The site on this bacterial DUF86 domain-containing protein posed a problem of mixed chemistry: exposed hydrophobic side chains lay among acidic and basic ones, so a binder had to cover nonpolar surface while accommodating charges of both signs. The starting design was a helical minibinder of 88 residues. All structures and outcomes described here were computed rather than measured, each effect reflecting an assessment of a predicted interface.

Target sequence: MLEPDVILAKVGNIQRCLRRISEVTDNDPDALNEIDKQDIFVLNLQRAIEATIDIATHVIASEGLGLATTIKENFKLLRDAGIIGDEVMKKMQSMVGFRNIAIHDYTSIDTDILKSILKNNLKDIEEFYTLILKRFNICKQN

Starting binder sequence: SRLEAAAERAKQIIRDGGLTEASALALLREVEEAVRRILAAGVSDDEALRRFAYAFGDEAHRIMQDPSVSEEVGVRVLRVQKRVHAML

Structure prediction before any mutation:
Amino acid sequence: MLEPDVILAKVGNIQRCLRRISEVTDNDPDALNEIDKQDIFVLNLQRAIEATIDIATHVIASEGLGLATTIKENFKLLRDAGIIGDEVMKKMQSMVGFRNIAIHDYTSIDTDILKSILKNNLKDIEEFYTLILKRFNICKQN
Amino acid sequence: SRLEAAAERAKQIIRDGGLTEASALALLREVEEAVRRILAAGVSDDEALRRFAYAFGDEAHRIMQDPSVSEEVGVRVLRVQKRVHAML
Repeated sequence: MLEPDVILAKVGNIQRCLRRISEVTDNDPDALNEIDKQDIFVLNLQRAIEATIDIATHVIASEGLGLATTIKENFKLLRDAGIIGDEVMKKMQSMVGFRNIAIHDYTSIDTDILKSILKNNLKDIEEFYTLILKRFNICKQN
Repeated sequence: SRLEAAAERAKQIIRDGGLTEASALALLREVEEAVRRILAAGVSDDEALRRFAYAFGDEAHRIMQDPSVSEEVGVRVLRVQKRVHAML
């Protein structure tokens, strides 16, 4: 059974992480040249990505959409069910790719990759959870 | 090794539901000390480091992602993980 409060809690976590990133960087990619700001950015980005994955796995389980053998496959199952489109699936799978590298091979991440994510890709996370909230008619309670 | 022991303690704390800011800090100090000793000795034990990376990597990630862990402690865990990766 889909539980709106679980999804809303994860969205709240994402929003807090994105606000913290904005506070530290002022949305300026050059802020990431400072290692302290870069570390805060990476931590909050990873937290936002994990919460995004948690939303996806909750929807898949509650809607009975199948079994994923990889994290990336969760987003394919959502696409196959018509909940998200191809473009959103590919954007989320790219975020999973970053997450996997950050956990297991951090030395391969350069600052230009991080700057590109800050500049261009945080909105992709917001797009994803907005689609989920809309699809399941979940209303935020202030 | 000290690193492997720290990884097993991390697993136990998480399994018991006892992860707190205080227990995360205590674990972090143990791992930082173990890493410092390896670097000071100038000895590369690639097998010990690979076993540590396997045992601790997922646990470190779980600690960093726990919302009860402060940003400060989460960043310190991230930095230890970065240091471990740099030694491989």

## Mutant 1: H61R/G74L

Binder His61 hydrogen-bonded to target Glu50 and lay against Ile103, while binder Gly74 grazed target Leu43. H61R/G74L was flagged as probably looser in predicted binding than the starting design. Arg61 lost the hydrogen bond and approached target Arg99, suggesting repulsion. Leu74 reached target Leu43 and Arg47, but neighbouring contacts disappeared, so crowding may also have contributed.

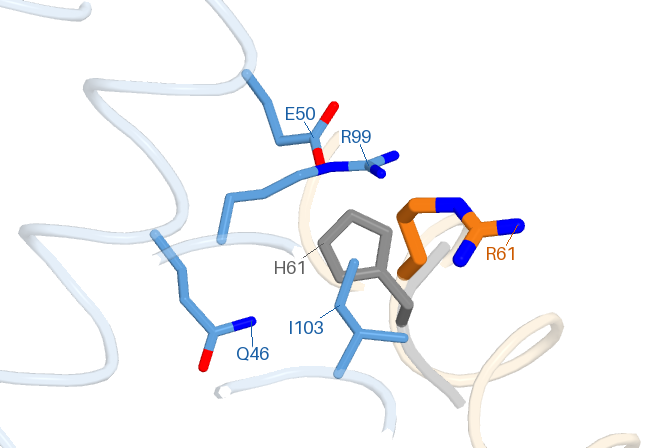
H61R beside target Glu50, Arg99 and Ile103, with the old side chain gray, the new one orange and target residues blue. Dashes in these pictures mark polar contacts in a single prediction; the text counts only contacts that most of the models share.

## Mutant 2: M64W/K82V

Binder Met64 touched target Leu43, and binder Lys82 formed a salt bridge with target Asp39. The computed call on M64W/K82V was worse. Trp64 added contact with target Gln46, but Val82 could not pair with Asp39, a loss that plausibly outweighed the extra packing.

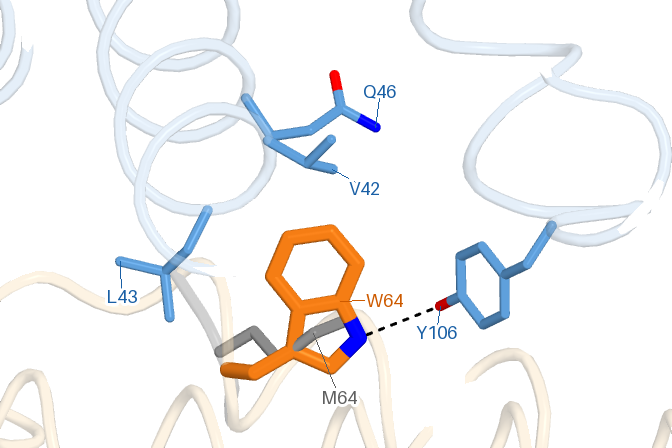
M64W beside target Leu43 and Gln46.

## Mutant 3: Q65D/Q81F

Binder Gln65 and Gln81 hydrogen-bonded to the target backbone at Arg47 and Ile103, respectively. With Q65D/Q81F, predicted affinity was roughly maintained, and the pair was not kept. Both bonds vanished, and Asp65 sat near the like-charged target Glu50. Packing of Phe81 against Ile103 and a new bond from binder His61 to target Arg99 may have compensated.

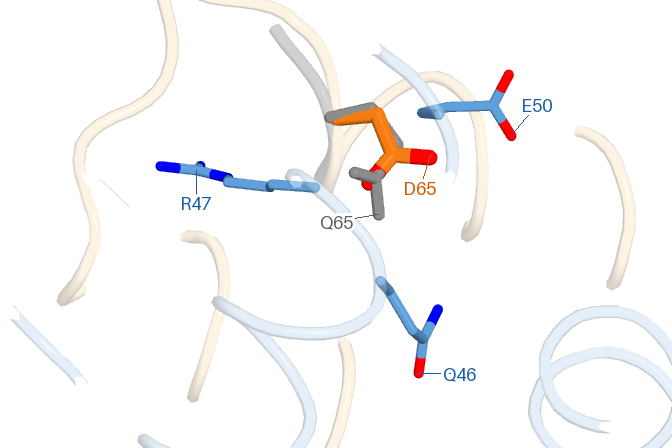
Q65D beside target Arg47 and Glu50.

## Mutant 4: H61Y/E71N

Binder His61 bonded to target Glu50, while binder Glu71 made a salt bridge with target Arg20 and a hydrogen bond with Asn44. The H61Y/E71N mutant was expected to bind less tightly than the starting design. Tyr61 bonded to target Glu50 and Arg99, and Asn71 to Arg20 and Asn44. These neutral interactions apparently did not replace the lost charge pair.

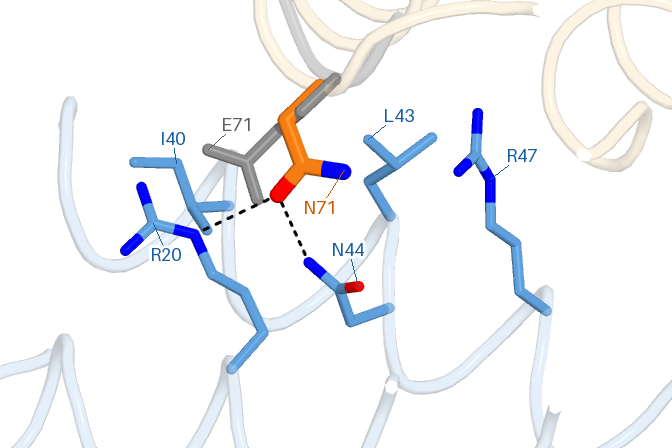
E71N beside target Arg20 and Asn44.

## Mutant 5: S70N/E71K

Binder Ser70, in a loop, skimmed target Arg47, and binder Glu71 paired with target Arg20. S70N/E71K gave a much looser predicted binder. No reliable binding arrangement emerged, so new contacts could not be assigned, although a lysine facing Arg20 would probably be repelled.

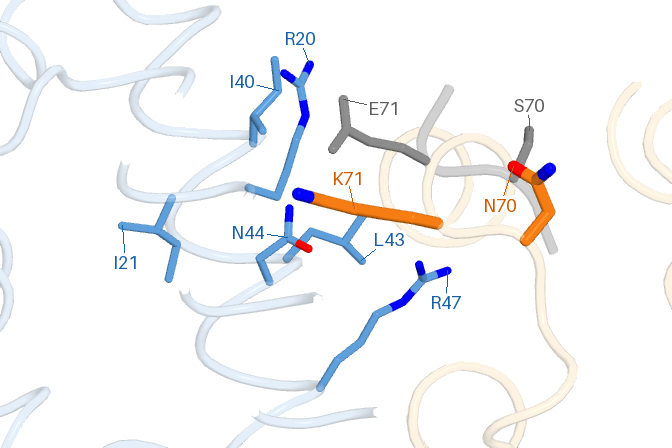
S70N/E71K laid onto the earlier design's pose, near target Arg20, Asn44 and Arg47.

## Mutant 6: L19I/M64Q

Binder Leu19, in a loop, had no persistent target contact; binder Met64 touched target Leu43 and made a backbone hydrogen bond to Arg47. L19I/M64Q helped predicted binding and became the best design so far. Gln64 preserved both interactions and Ile19 added none, leaving the gain unexplained by contacts.

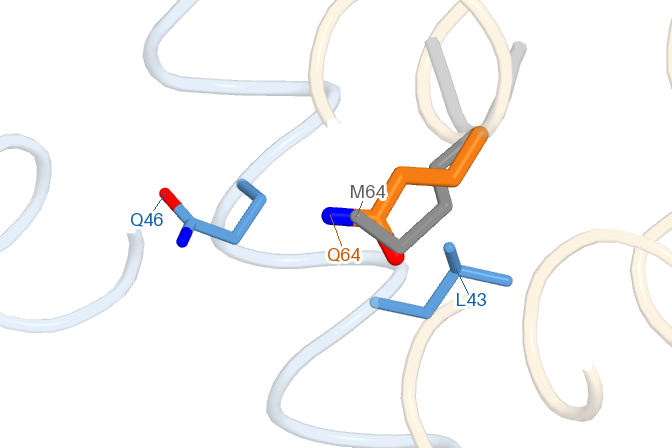
M64Q beside target Leu43 and Gln46.

## Mutant 7: V75F/K82W

Binder Val75 nestled against target Asp39, Ile40 and Leu43, while binder Lys82 paired with Asp39. V75F/K82W was flagged as probably far looser in predicted binding than the best design so far. The mutant could not be placed with confidence. Aromatic bulk may have obstructed the binder's fourth helix, compounding the loss of charge.

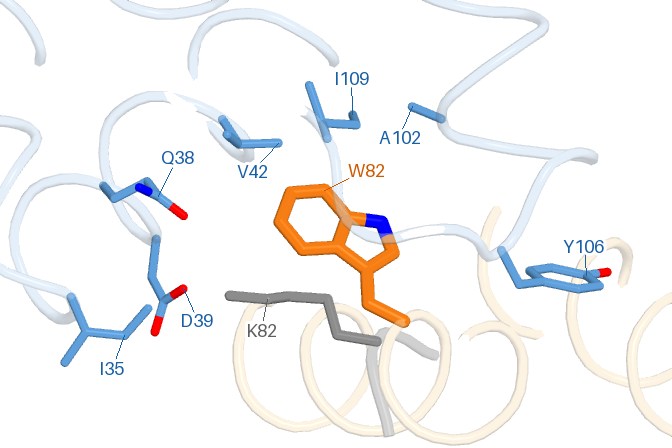
K82W beside target Asp39, Val42 and Tyr106.

## Mutant 8: R79Y/H85Q

Binder Arg79 formed salt bridges with target Asp36 and Asp39, and binder His85 rested against target His104. For R79Y/H85Q, the computed verdict was worse. Gln85 bonded to the target backbone at Ile103 and Tyr106, but Tyr79 found no lasting partner. The missing salt bridges were the likelier cause.

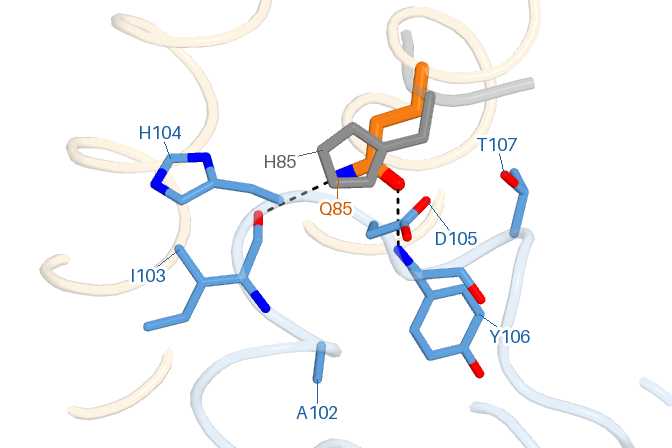
H85Q beside target Ile103, His104 and Tyr106.

## Mutant 9: H61N/H85Q

Binder His61 bonded to target Glu50 and touched Gln46, Arg99 and Ile103; binder His85 touched target His104. H61N/H85Q left predicted affinity about the same and was not retained. Asn61 kept the Glu50 bond with less packing, and Gln85 again bonded to the target backbone. Both amides seemed tolerable, although opposing effects could have cancelled.

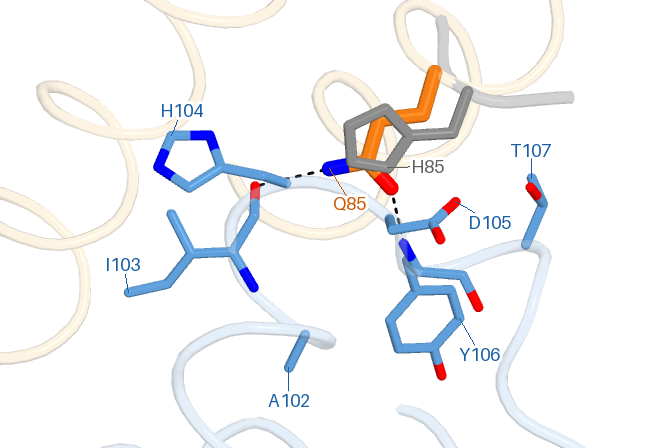
H85Q beside target His104, Asp105 and Tyr106.

## Mutant 10: K82Q/H85L

Binder Lys82 paired with target Asp39 and leaned on Tyr106, while binder His85 met target His104. The K82Q/H85L mutant was expected to bind far less tightly than the best design so far. Both new side chains retained the packing, but the salt bridge disappeared, suggesting that shape alone was insufficient here.

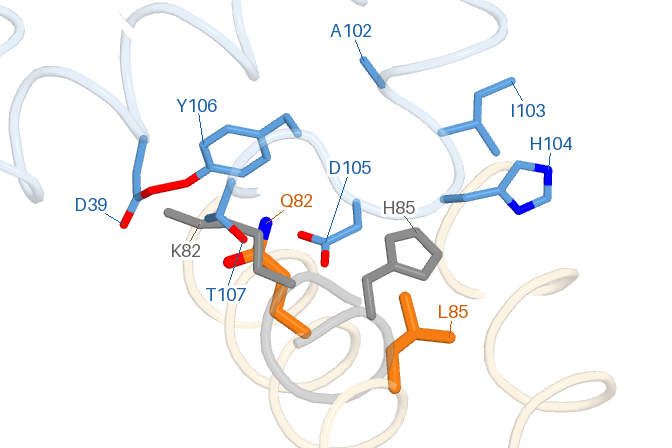
K82Q/H85L beside target Asp39, His104 and Tyr106.

## Mutant 11: D58S/E71L

Binder Asp58 hydrogen-bonded to target His104, and binder Glu71 engaged target Arg20 and Asn44. D58S/E71L produced a far weaker predicted binder, with no dependable placement on the target. Leucine's inability to satisfy either polar partner of Glu71 offered one explanation, though shortening binder residue 58 may also have mattered.

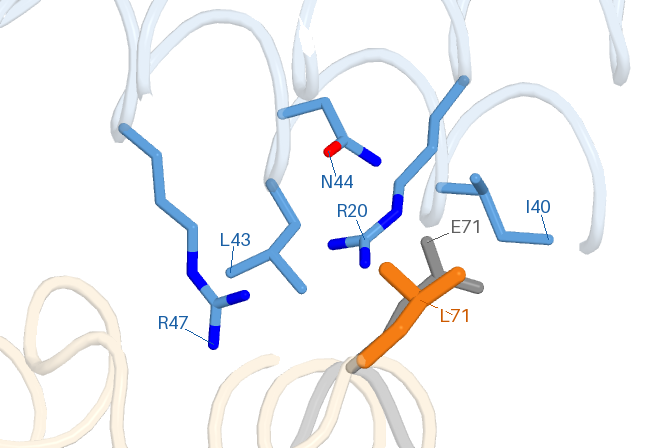
E71L beside target Arg20, Leu43 and Asn44.

## Mutant 12: A24V/Q64M

Binder Ala24, in the second helix, lacked stable target contact, while binder Gln64 met target Leu43 and Arg47. A24V/Q64M helped modelled binding and was carried forward with L19I. The restored Met64 kept the same partners, and binder Gln81 gained a bond to the backbone of target Ala102. Val24 did not engage the target, so any contribution from it was presumably indirect.

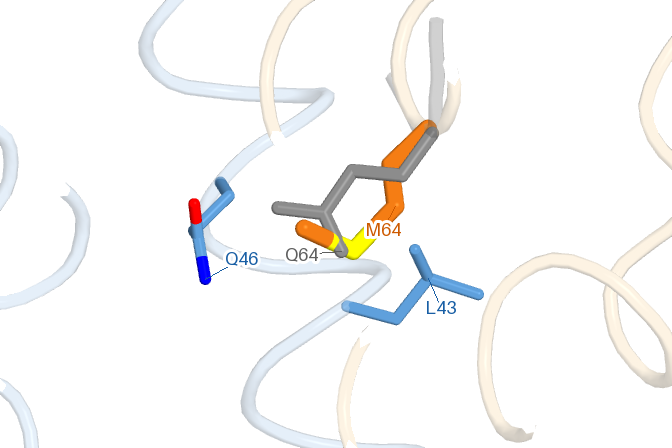
Q64M beside target Leu43 and Gln46.

## Mutant 13: A53R/M64Q

Binder Ala53 had no consistent target partner, and binder Met64 lay against target Leu43. A53R/M64Q was flagged as probably looser in modelled binding than the best design so far. Arg53 gained a salt bridge with target Asp105 and Gln64 kept the methionine's contacts, so the interface did not explain the decline. Gln64 had now accompanied both a gain and a loss.

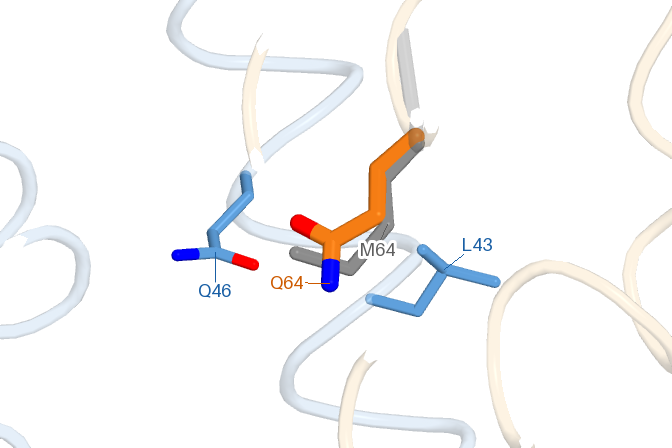
M64Q near target Leu43 and Gln46.

## Mutant 14: Y54R/V73E

Binder Tyr54 rested on target His104, whereas binder Val73 made no sustained target contact. The computed call on Y54R/V73E was better, and both substitutions were kept. Arg54 still touched His104, and Glu73 acquired no target partner. A more polar binder surface may have helped, but the contacts supplied no clear reason.

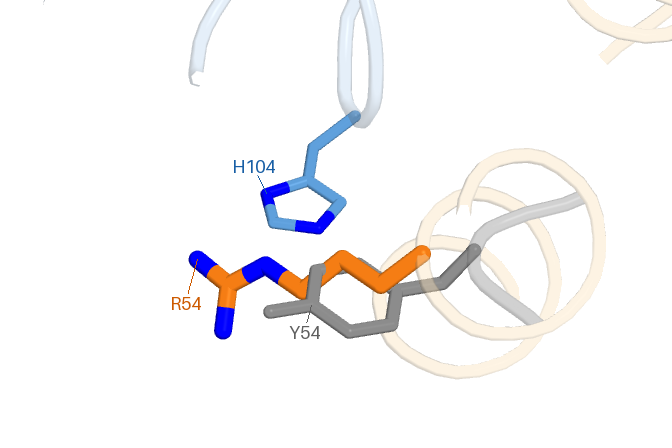
Y54R beside target His104.

## Mutant 15: G74Y/K82R

Binder Gly74 brushed target Leu43 and Arg47, and binder Lys82 engaged target Asp39 and Tyr106. With G74Y/K82R, predicted affinity worsened sharply. Arg82 kept the salt bridge but left Tyr106, while Tyr74 pressed against Asp39 and Leu43. Binder His61 and Met64 lost target Glu50 and Leu43, respectively, suggesting that added bulk displaced the third helix.

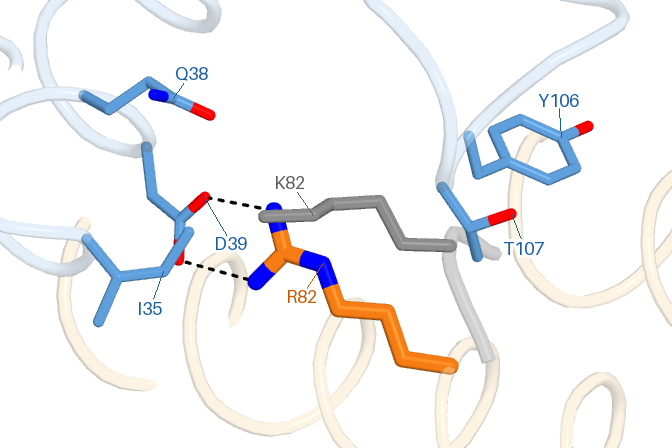
K82R beside target Ile35, Asp39, Tyr106 and Thr107.

## Mutant 16: Q65K/Q81H

Binder Gln65 lay against target Arg47 and Glu50, while binder Gln81 bonded to the target backbone at Ala102 and Ile103. The Q65K/Q81H mutant was expected to bind much less tightly than the best design so far. His81 kept those bonds, whereas Lys65 lost Arg47, perhaps through repulsion. These modest changes did not fully explain so large a decline.

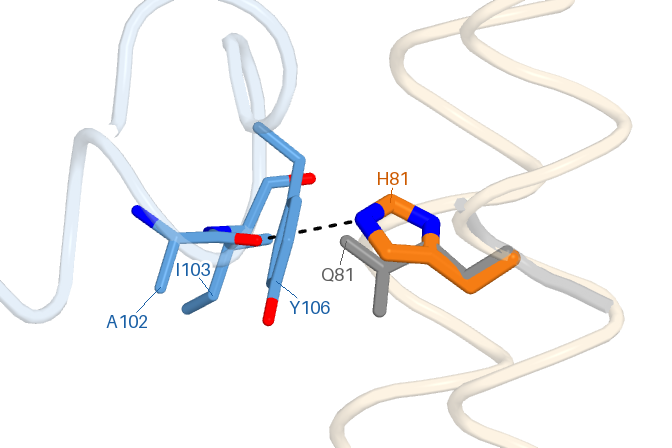
Q81H beside target Ala102, Ile103 and Tyr106.

## Mutant 17: Q65Y/V69A

Binder Gln65 touched target Arg47 and Glu50, and binder Val69 bonded through its backbone to Arg47. Q65Y/V69A yielded a looser predicted binder than the best design so far. Ala69 preserved the bond, while Tyr65 exchanged Glu50 for target Gln46. That shift, or poorer support for the binder's loop, could have been responsible.

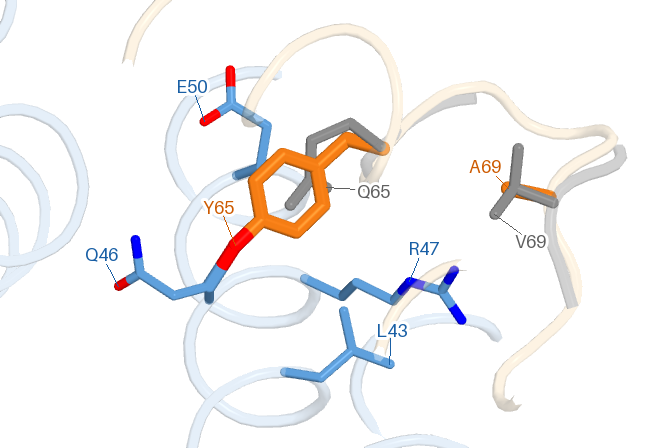
Q65Y/V69A beside target Gln46, Arg47 and Glu50.

## Mutant 18: A53Y/E71R

Binder Ala53 only grazed target Ile103 and His104, while binder Glu71 held target Arg20 and Asn44. A53Y/E71R severely hurt predicted binding. Tyr53 made no lasting contact, and Arg71 lost both polar interactions while placing positive charge beside Arg20, making repulsion a likely cause.

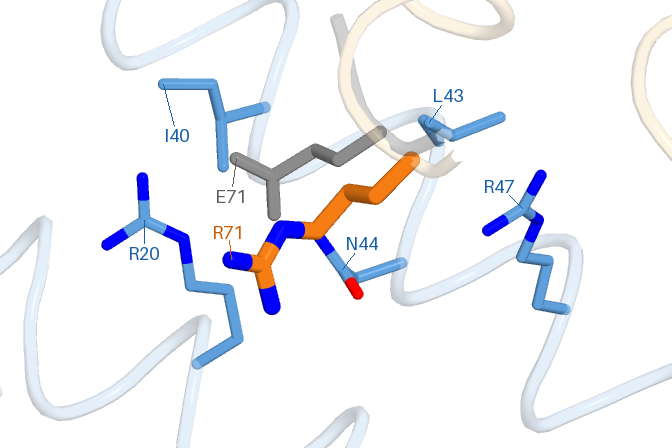
E71R beside target Arg20 and Asn44.

## The resulting design

The best design overall was mutant 14, which carried L19I/A24V/Y54R/V73E and was predicted to bind far better than the starting design.

Final binder sequence: SRLEAAAERAKQIIRDGGITEASVLALLREVEEAVRRILAAGVSDDEALRRFARAFGDEAHRIMQDPSVSEEEGVRVLRVQKRVHAML

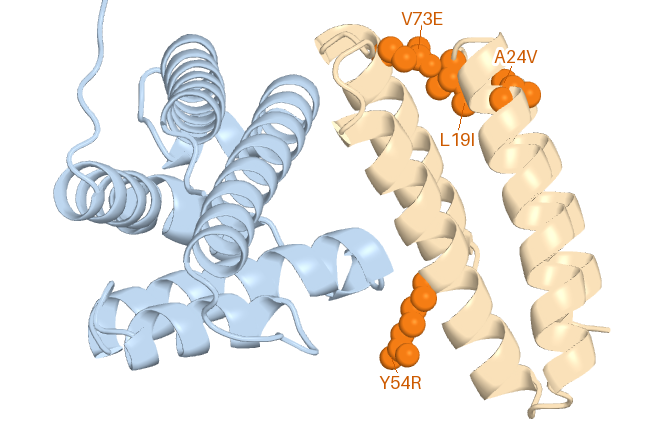
The final complex, with the target pale blue, the binder pale orange and side chains that differ from the start as orange spheres.

The predictions favored a binder whose fourth helix matched the target's charges: Glu71 facing target Arg20 and Asn44, Arg79 facing target Asp36 and Asp39, and Lys82 facing Asp39. Among these, the aliphatic binder residues Val75 and Leu78 covered target Ile40, Val42 and Leu43. Further along, the polar binder residues Gln81 and His85 bonded to the target backbone between Ala102 and Tyr106, with glutamine apparently tolerated at 85.

On the binder's third helix, the favored arrangement had a hydrogen-bonding residue at 61 for target Glu50, methionine at 64 against target Leu43, glutamine at 65 against target Arg47 and Glu50, and Arg54 and Asp58 beside target His104. The binder backbone at 64 and 69 also held Arg47.

Every mutant that replaced binder Glu71, Arg79 or Lys82, or enlarged Gly74 or Val75, fared worse, as did those placing positive charge at 61 or 65, although paired substitutions prevented assigning individual blame. Of the retained substitutions, only Y54R steadily touched the target. The predictions therefore favored preserving the charge pairs, avoiding bulk near target Leu43, and refining the binder at or beyond the edge of the interface.